# Design review: a minibinder against a DUF4440 domain-containing protein

Target, a DUF4440 domain-containing protein from Alphaproteobacteria: MRSTGARDHEELKRLNARINDAENRGDRVFLAAVLAPKFAFQRADPERTVDDAGTFLQKVAPGGERTIRVLKPIQLFNDRALVQCIVTQGGRDYHNLRLFVRRDEEWKLLAWANEPH

Starting binder, 73 residues: SEEEEEEEEEFEKMIEKVEKVDEDLAEILRYLLRLLRRARRRGKASPFRQKQIKILIKMVFEEVAEEEAEEEA

Co-folded model of the target and the binder:
């Protein structure tokens, strides 16, 4: 059953805030639950490292005090969504592209790419 | 430039392949490609922004290609 577009936008905005909070708390259980099975994450480091879910979760640690600002509009196509957000950590801004897929009525993070803003 | 146009055509082919498996995901990739083209037409696209867009497109395409290969095995 498909939600309305406005409801999906609000849900995705809230989910991204929860992901940011979970990263700050080091909540690997929550983060593991929101990742799609074949999750991939390209980091903003010089090598542009691409981590899978296991590696991403191993690197999660409390601290960092990230803040997040979800940019409008969210690109939403039924059960697929692209969220752009600015995450500020350590006085630096990172532009995030986060691709979500909805499975079993839940949005899961499939692909994520970061670059310095 | 001719190199940028060739790259964008390669991305279009990738998106067409994704479309056969997942039409909505392909629409997201088309949006990303439009962002890339718009930035390039203005004569100065941020190197960071272009790289981010291109990597995301490639990551998704490779995921779809892997799923197709597994289904055929």
């Amino acid at each position: 059953m498909r939600s309305t577009g406005a409801r999906d936008h609000e849900e995705l905005k809230r989910l991204n805030a929860r992901i940011n909070d979970a990263e700050n708390r080091g909540d690997r259980v929550f983060l593991a639950a929101v990742l799609a099975p074949k999750f991939a994450f390209q980091r903003a480091d010089p090598e542009r490292t691409v981590d899978d879910a296991g590696t991403f979760l191993q690197k999660v640690a409390p601290g960092g005090e990230r803040t997040i600002r979800v940019l409008k509009p969210i690109q939403l196509f039924n059960d697929r969504a692209l969220v752009q957000c600015i995450v500020t950590q350590g006085g630096r801004d990172y532009h995030n592209l986060r691709l979500f897929v909805r499975r079993d009525e839940e949005w899961k993070l499939l692909a994520w790419a970061n670059e310095p803003h | 430039s001719e190199e940028e146009e060739e790259e964008e055509e390669e991305f279009e082919k990738m998106i067409e392949k994704v479309e056969k498996v997942d039409e909505d995901l392909a629409e997201i990739l088309r949006y990303l490609l439009r962002l890339l083209r718009r930035a390039r037409r203005r004569g100065k696209a941020s190197p960071f922004r272009q790289k981010q867009i291109k990597i995301l497109i490639k990551m998704v395409f490779e995921e779809v290609a892997e799923e197709e290969a597994e289904e055929e095995a």

The site lay mostly on the target's strands. Binder helix 2 covered target Phe77, Arg80, Leu82 and Leu99, while helix 3 ran from target His95 and Glu115 across Leu97 and Ala111 to Lys38. Binder Arg49, in the connecting loop, hydrogen-bonded to target Gln84 and His95.

All structures and binding outcomes here were computed, and none was tested experimentally. Each variant was built from and compared with the working design, the best one up to that point.

## 1. L25W+L32Y+E63D

These swaps were predicted to strongly disfavor binding. Binder Trp25 extended leucine's reach to target Val101 and Leu110, and Tyr32 added a hydrogen bond to target Gln84. However, binder Tyr31 lost its own bond to that glutamine and Ile28 left target Leu99, suggesting that the larger rings displaced their neighbors.

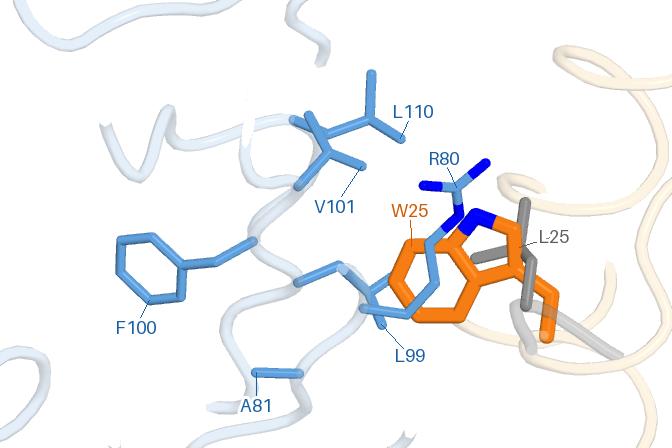
L25W near target Arg80, Leu99, Val101 and Leu110, with the old side chain gray, the new one orange and target residues blue. These views use one predicted model apiece and draw its polar contacts as dashes; the discussion ignores those that don't recur across predictions.

## 2. D24M+F48L+E67R

In this variant, predicted recognition of the target was far poorer. Binder Asp24 had touched target Phe77 and Arg80 and hydrogen-bonded to Asn78, whereas methionine found no stable partner. Binder Leu48 settled against target His95 and Glu115, but Ile28 came away from target Ala81 and Leu82. Helix 2 appeared less well seated.

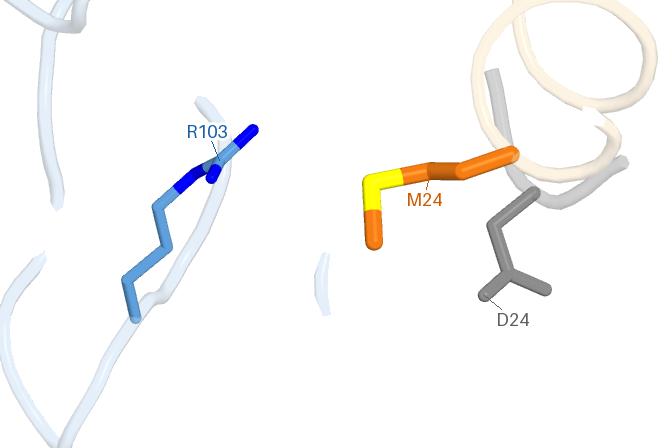
D24M with target Arg103, the old binder overlaid on the new pose.

## 3. L25V+I28T+Q52A

The prediction was for a looser binder than the working design. Every swap shortened a side chain. Binder Val25 no longer reached target Leu99, and Thr28 kept only target Phe77 from isoleucine's broad contact patch. Binder Ala52 could not replace glutamine's hydrogen bonds to target His95 and Ala113. Both helices thus gave up contacts.

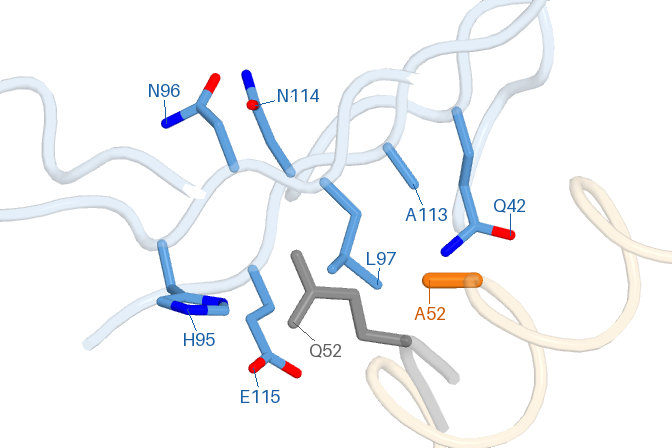
Q52A near target His95, Leu97, Ala113 and Glu115.

## 4. D24W+Q52R+I55T

This combination was predicted to disfavor binding. Binder Trp24 kept the packing of aspartate without its hydrogen bond to target Asn78. Binder Arg52 gained a salt bridge to target Glu115 but lost the backbone bond to Ala113, and Thr55 hydrogen-bonded to target Gln42. The new polar links may not have repaid those lost, which included binder Arg49's bond to target His95.

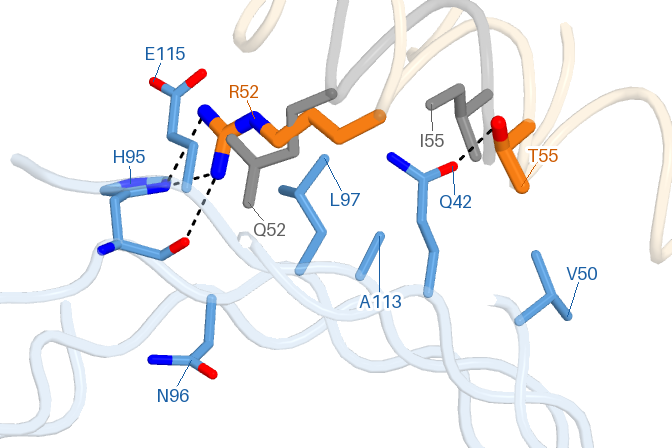
Q52R and I55T near target Gln42, His95, Ala113 and Glu115.

## 5. L25V+Y31K+E70L

Modelled recognition was much poorer, and the binder could not be placed reliably. Binder Tyr31 had rested on target Gln75 and Leu82 and bonded to Gln84, a role that flexible, charged lysine would probably fill poorly. E70L also removed the partner in a salt bridge with target Lys38.

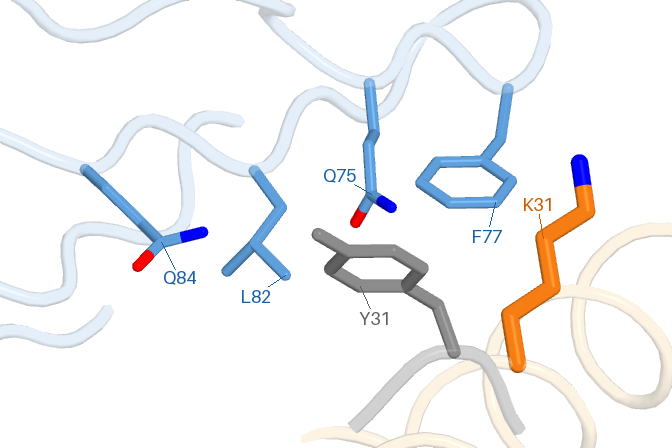
Y31K with target Gln75, Phe77, Leu82 and Gln84.

## 6. D24N+R49W+Q52E

This variant was expected to bind far more loosely. Binder Trp49 only grazed target Gln84, where arginine had hydrogen-bonded to both Gln84 and His95. Binder Glu52 bonded to the target backbone at Asn96 and Leu97 instead of His95 and Ala113, and brought a possibly unfavorable negative charge beside Glu115. Binder Asn24 bonded to target Asp79 in place of Asn78.

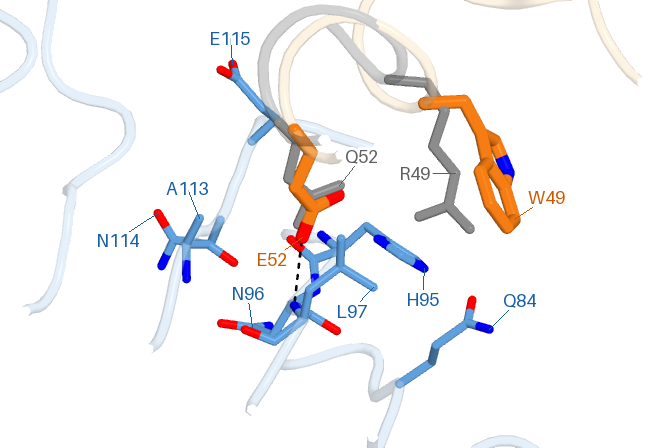
Q52E and R49W near target Gln84, His95, Leu97 and Glu115.

## 7. I28F+R49L+E63L

In the prediction, these swaps heavily disfavored binding and left no dependable pose. Binder Ile28 had fitted among target Phe77, Arg80, Ala81, Leu82 and Leu99, where a rigid phenyl ring may have been too bulky. Leucine at binder position 49 also had no way to reproduce arginine's hydrogen bonds.

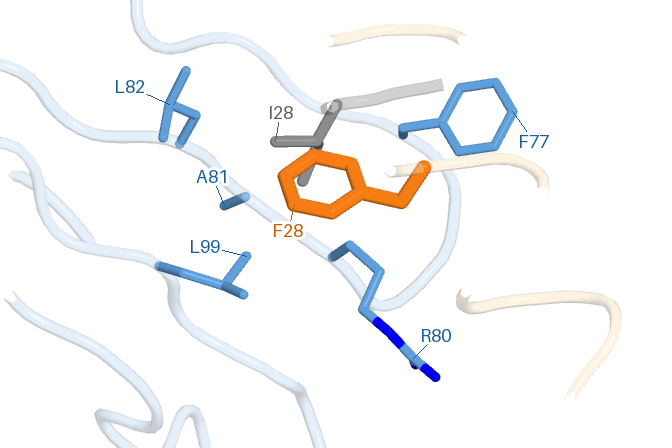
I28F with target Phe77, Arg80, Leu82 and Leu99.

## 8. E27T+R49F+E63D

Predicted recognition fell far below that of the working design. Binder Thr27 still touched target Phe77, but the shorter Asp63 scarcely reached target Lys38. Binder Phe49 made no lasting contact, so the lost hydrogen bonds to target Gln84 and His95 were a plausible cause.

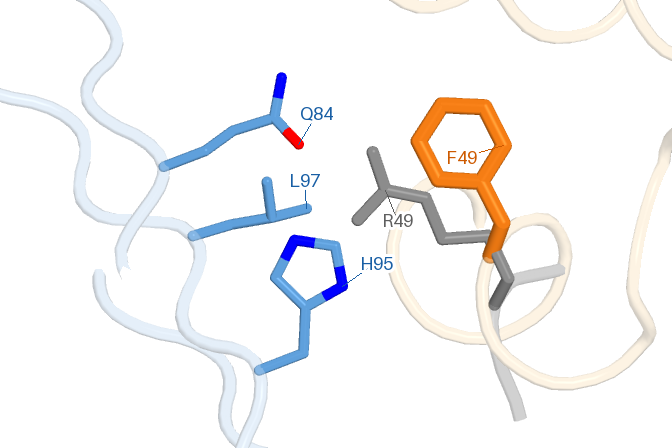
R49F near target Gln84, His95 and Leu97.

## 9. L25V+R49E+M59V

A much looser binder was predicted. Binder Val25 retained target Arg80 and Leu99 this time, and Val59 added target Ala111 to its contact with Ala40. Binder Glu49, however, gave up arginine's hydrogen bonds and lay against target Glu115, where like charges would be expected to repel.

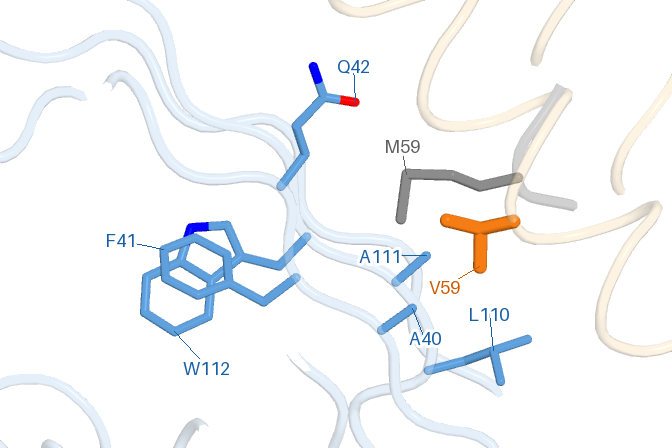
M59V near target Ala40, Gln42 and Ala111.

## 10. Y31S+L35K+Q52L

These swaps were computed to work strongly against binding. Binder Ser31 hydrogen-bonded to target Gln75 but lost tyrosine's contacts with Leu82 and Gln84, and Lys35 remained marginal. Binder Leu52 occupied glutamine's place on target Leu97 and Ala113 without its hydrogen bonds. Filling that space was apparently not enough.

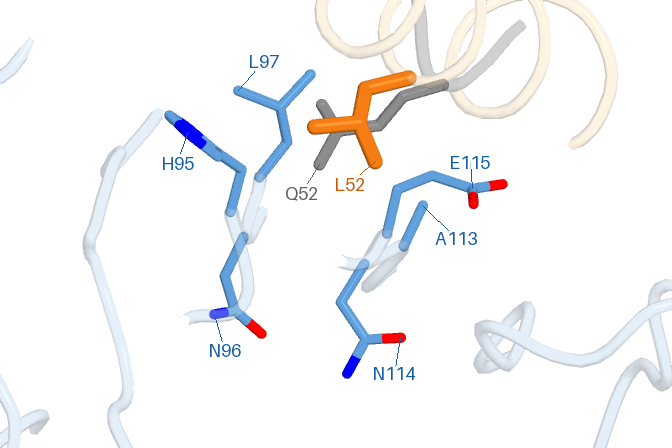
Q52L near target His95, Leu97, Ala113 and Glu115.

## 11. L35M+L56F+E63R

Predicted recognition improved, and this variant became the working design. Binder Leu56 had touched target Leu97 and Ala111; phenylalanine spread further, onto Leu82, Arg98, Leu99, Trp112 and Ala113. Binder Met35 reached target Gln84, although Tyr31 lost its hydrogen bond there. Binder Arg63 bonded to the backbone of target Lys38 and lay against Leu110. Fuller coverage of the largely hydrophobic strand surface was a plausible explanation, though no swap was tested alone.

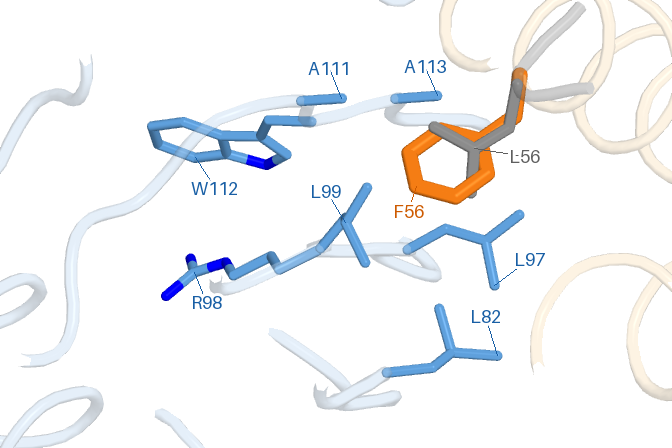
L56F among target Leu82, Leu97, Leu99, Ala111 and Ala113.

## 12. I28N+L32G+E70R

The variant was modelled as a far looser binder, with no trustworthy placement. Binder Ile28 and Leu32 had both covered target Leu82. Polar asparagine and side-chain-free glycine probably stripped that cover, and glycine tends to destabilize helices. E70R also reversed a charge that had paired with target Lys38.

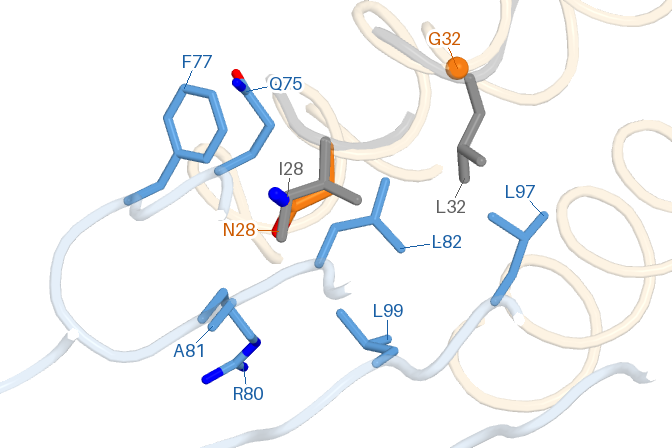
I28N and L32G with target Phe77, Leu82 and Leu99.

## 13. D22E+M35T+M59L

This set was predicted to disfavor binding. Binder Glu22 preserved the salt bridge to target Arg80, but Thr35 lost methionine's contact with target Gln84. Binder Leu59 moved from target Ala40 and Gln42 to Val50. Methionine's long, unbranched chain may have suited both spots better.

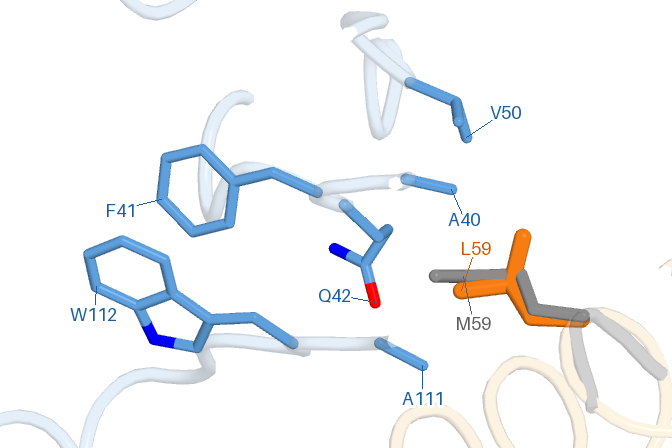
M59L near target Ala40, Gln42 and Val50.

## 14. L25Q+R49M+R63Y

Computed recognition was far poorer, and the binding pose was uncertain. The swaps put a polar group where binder Leu25 had met target Leu99, and removed the arginines that bonded to target Gln84 and the Lys38 backbone. Without a reliable structure, their contributions could not be separated.

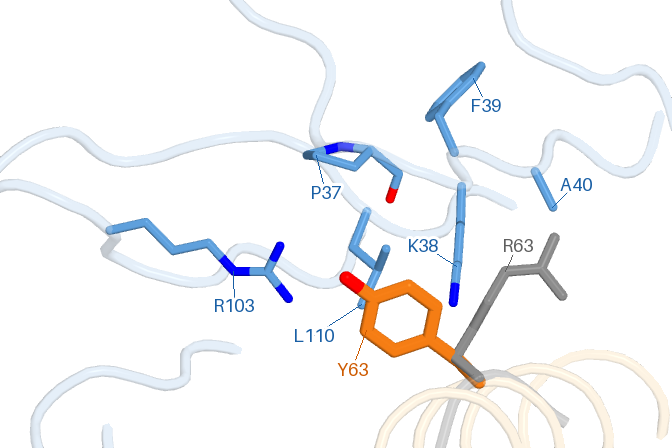
R63Y with target Lys38, Arg103 and Leu110, the variant overlaid on the earlier design's pose.

## 15. L32V+R63V+E66H

Predicted binding was about on par with the working design, which was retained. Binder Val32 drew back from target Leu82, and Val63 kept target Leu110 but lost the backbone bond to Lys38. Binder His66 added a hydrogen bond to that lysine, perhaps compensating. Arginine at binder position 63 therefore seemed replaceable.

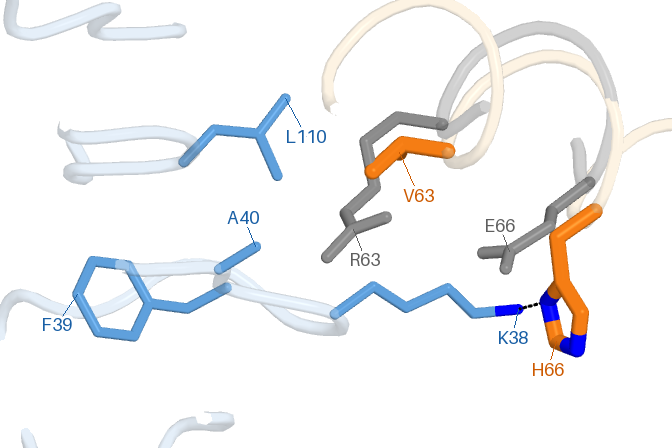
R63V and E66H near target Lys38 and Leu110.

## 16. D22Y+I28H+M35S

These swaps were predicted to disfavor binding severely, and no convincing pose emerged. Binder position 22 lost the charge that had paired with target Arg80, and position 35 was shortened to serine. Histidine put a polar ring into binder Ile28's largely hydrophobic seat, probably another poor match there.

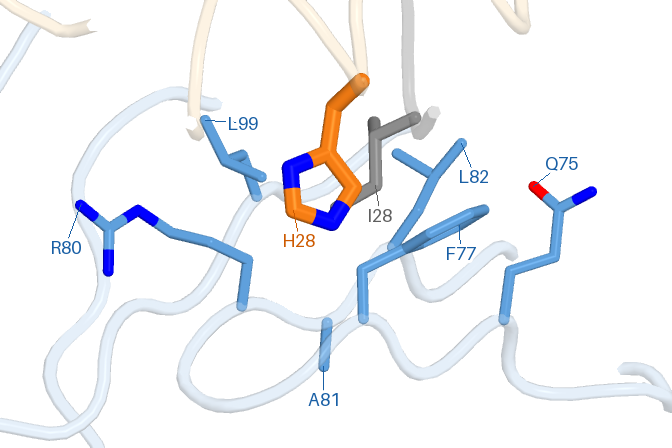
I28H with target Phe77, Arg80, Leu82 and Leu99.

## 17. D24Y+R49K+E67L

Modelled recognition improved, and these swaps joined the working design. Binder Tyr24 lay on target Phe77, Asn78 and Arg80 without aspartate's hydrogen bond. Binder Lys49 exchanged arginine's bond to target Gln84 for a salt bridge with Glu115, while binder Tyr31 regained its bond to Gln84. Binder Leu67 traded a salt bridge with target Arg103 for packing on Leu110, and the link from binder Glu70 to target Lys38 was lost. Unlike the earlier replacements at position 49, lysine kept the positive charge, which may have mattered.

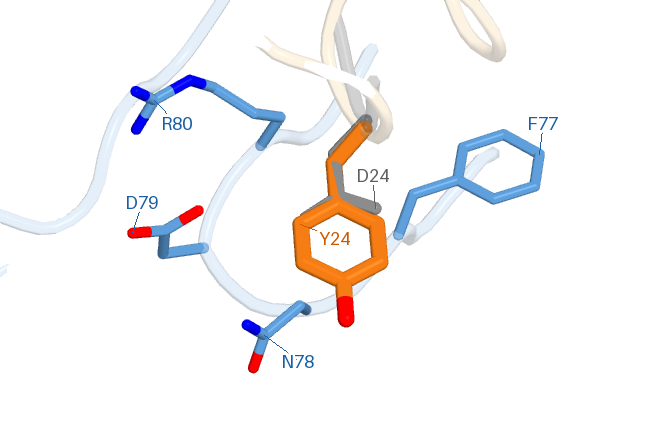
D24Y near target Phe77, Asn78 and Arg80.

## 18. Y24Q+E27A+I28A

A looser binder was predicted, so the working design stood. Binder Gln24 left target Phe77 and bonded to the Asp79 backbone. Binder Ala27 and Ala28 touched only target Phe77, vacating isoleucine's seat by Leu82 and Leu99. Contacts from binder Tyr31, Met35 and Lys49 to target Gln84 or Glu115 also disappeared, suggesting a wider shift.

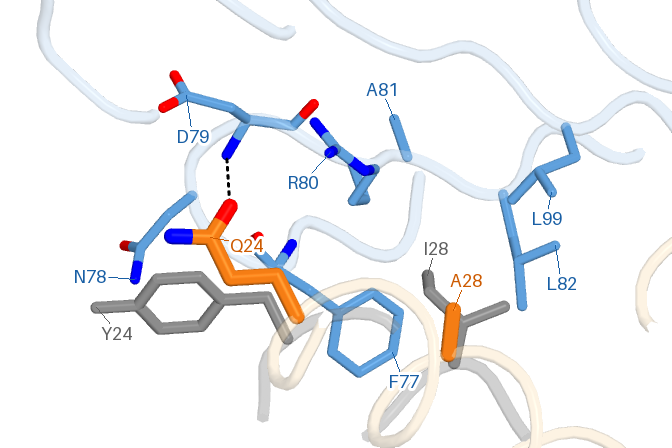
I28A and Y24Q near target Phe77, Asp79, Leu82 and Leu99.

## The resulting design

Variant 17 was the best overall, with a confidently modelled interface and better predicted binding than the start. It carried D24Y+L35M+R49K+L56F+E63R+E67L.

Final sequence: SEEEEEEEEEFEKMIEKVEKVDEYLAEILRYLLRMLRRARRRGKASPFKQKQIKIFIKMVFERVAELEAEEEA

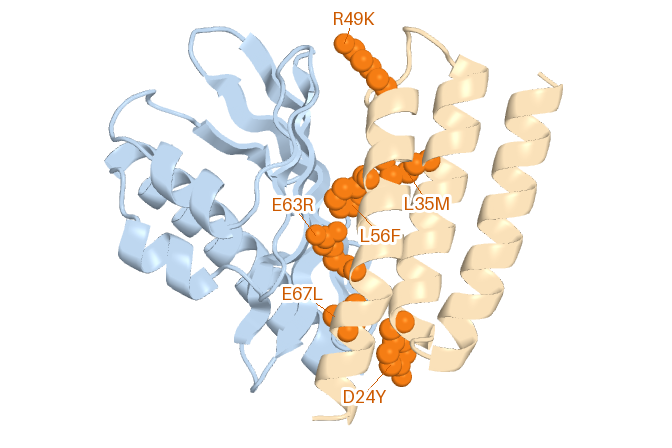
The whole final complex, with the target pale blue, the binder pale orange and side chains that differ from the start as orange spheres.

## What this target wants

The predictions favored a hydrophobic center with well-placed polar groups around it, although swaps always came in threes, so each assignment is an inference. On the binder, Ile28 and Phe56 covered target Leu82 and Leu99 from separate helices, supported by Leu25 and Leu32. Every variant replacing Ile28 fared worse, whether the newcomer was smaller, polar or aromatic, as did every variant replacing Leu25.

Binder Tyr31 offered both a ring for target Leu82 and a hydrogen bond to Gln84, and Gln52 offered an amide for the target backbone at His95 and Ala113. No variant replacing either held up. Binder position 49 appeared to need a positive side chain, arginine or lysine, near target Gln84, His95 and Glu115.

At the edges, the best model had binder Asp22 and Tyr24 against target Arg80, methionines at 35 and 59, and Arg63 and Leu67 on target Leu110. Tyr24 was not proof that any large side chain would do, since tryptophan and methionine there came in poorer variants. The predictions argued against shrinking or polarizing the hydrophobic center, placing acids beside target Glu115, and accepting new contacts at the cost of established hydrogen bonds around Gln52.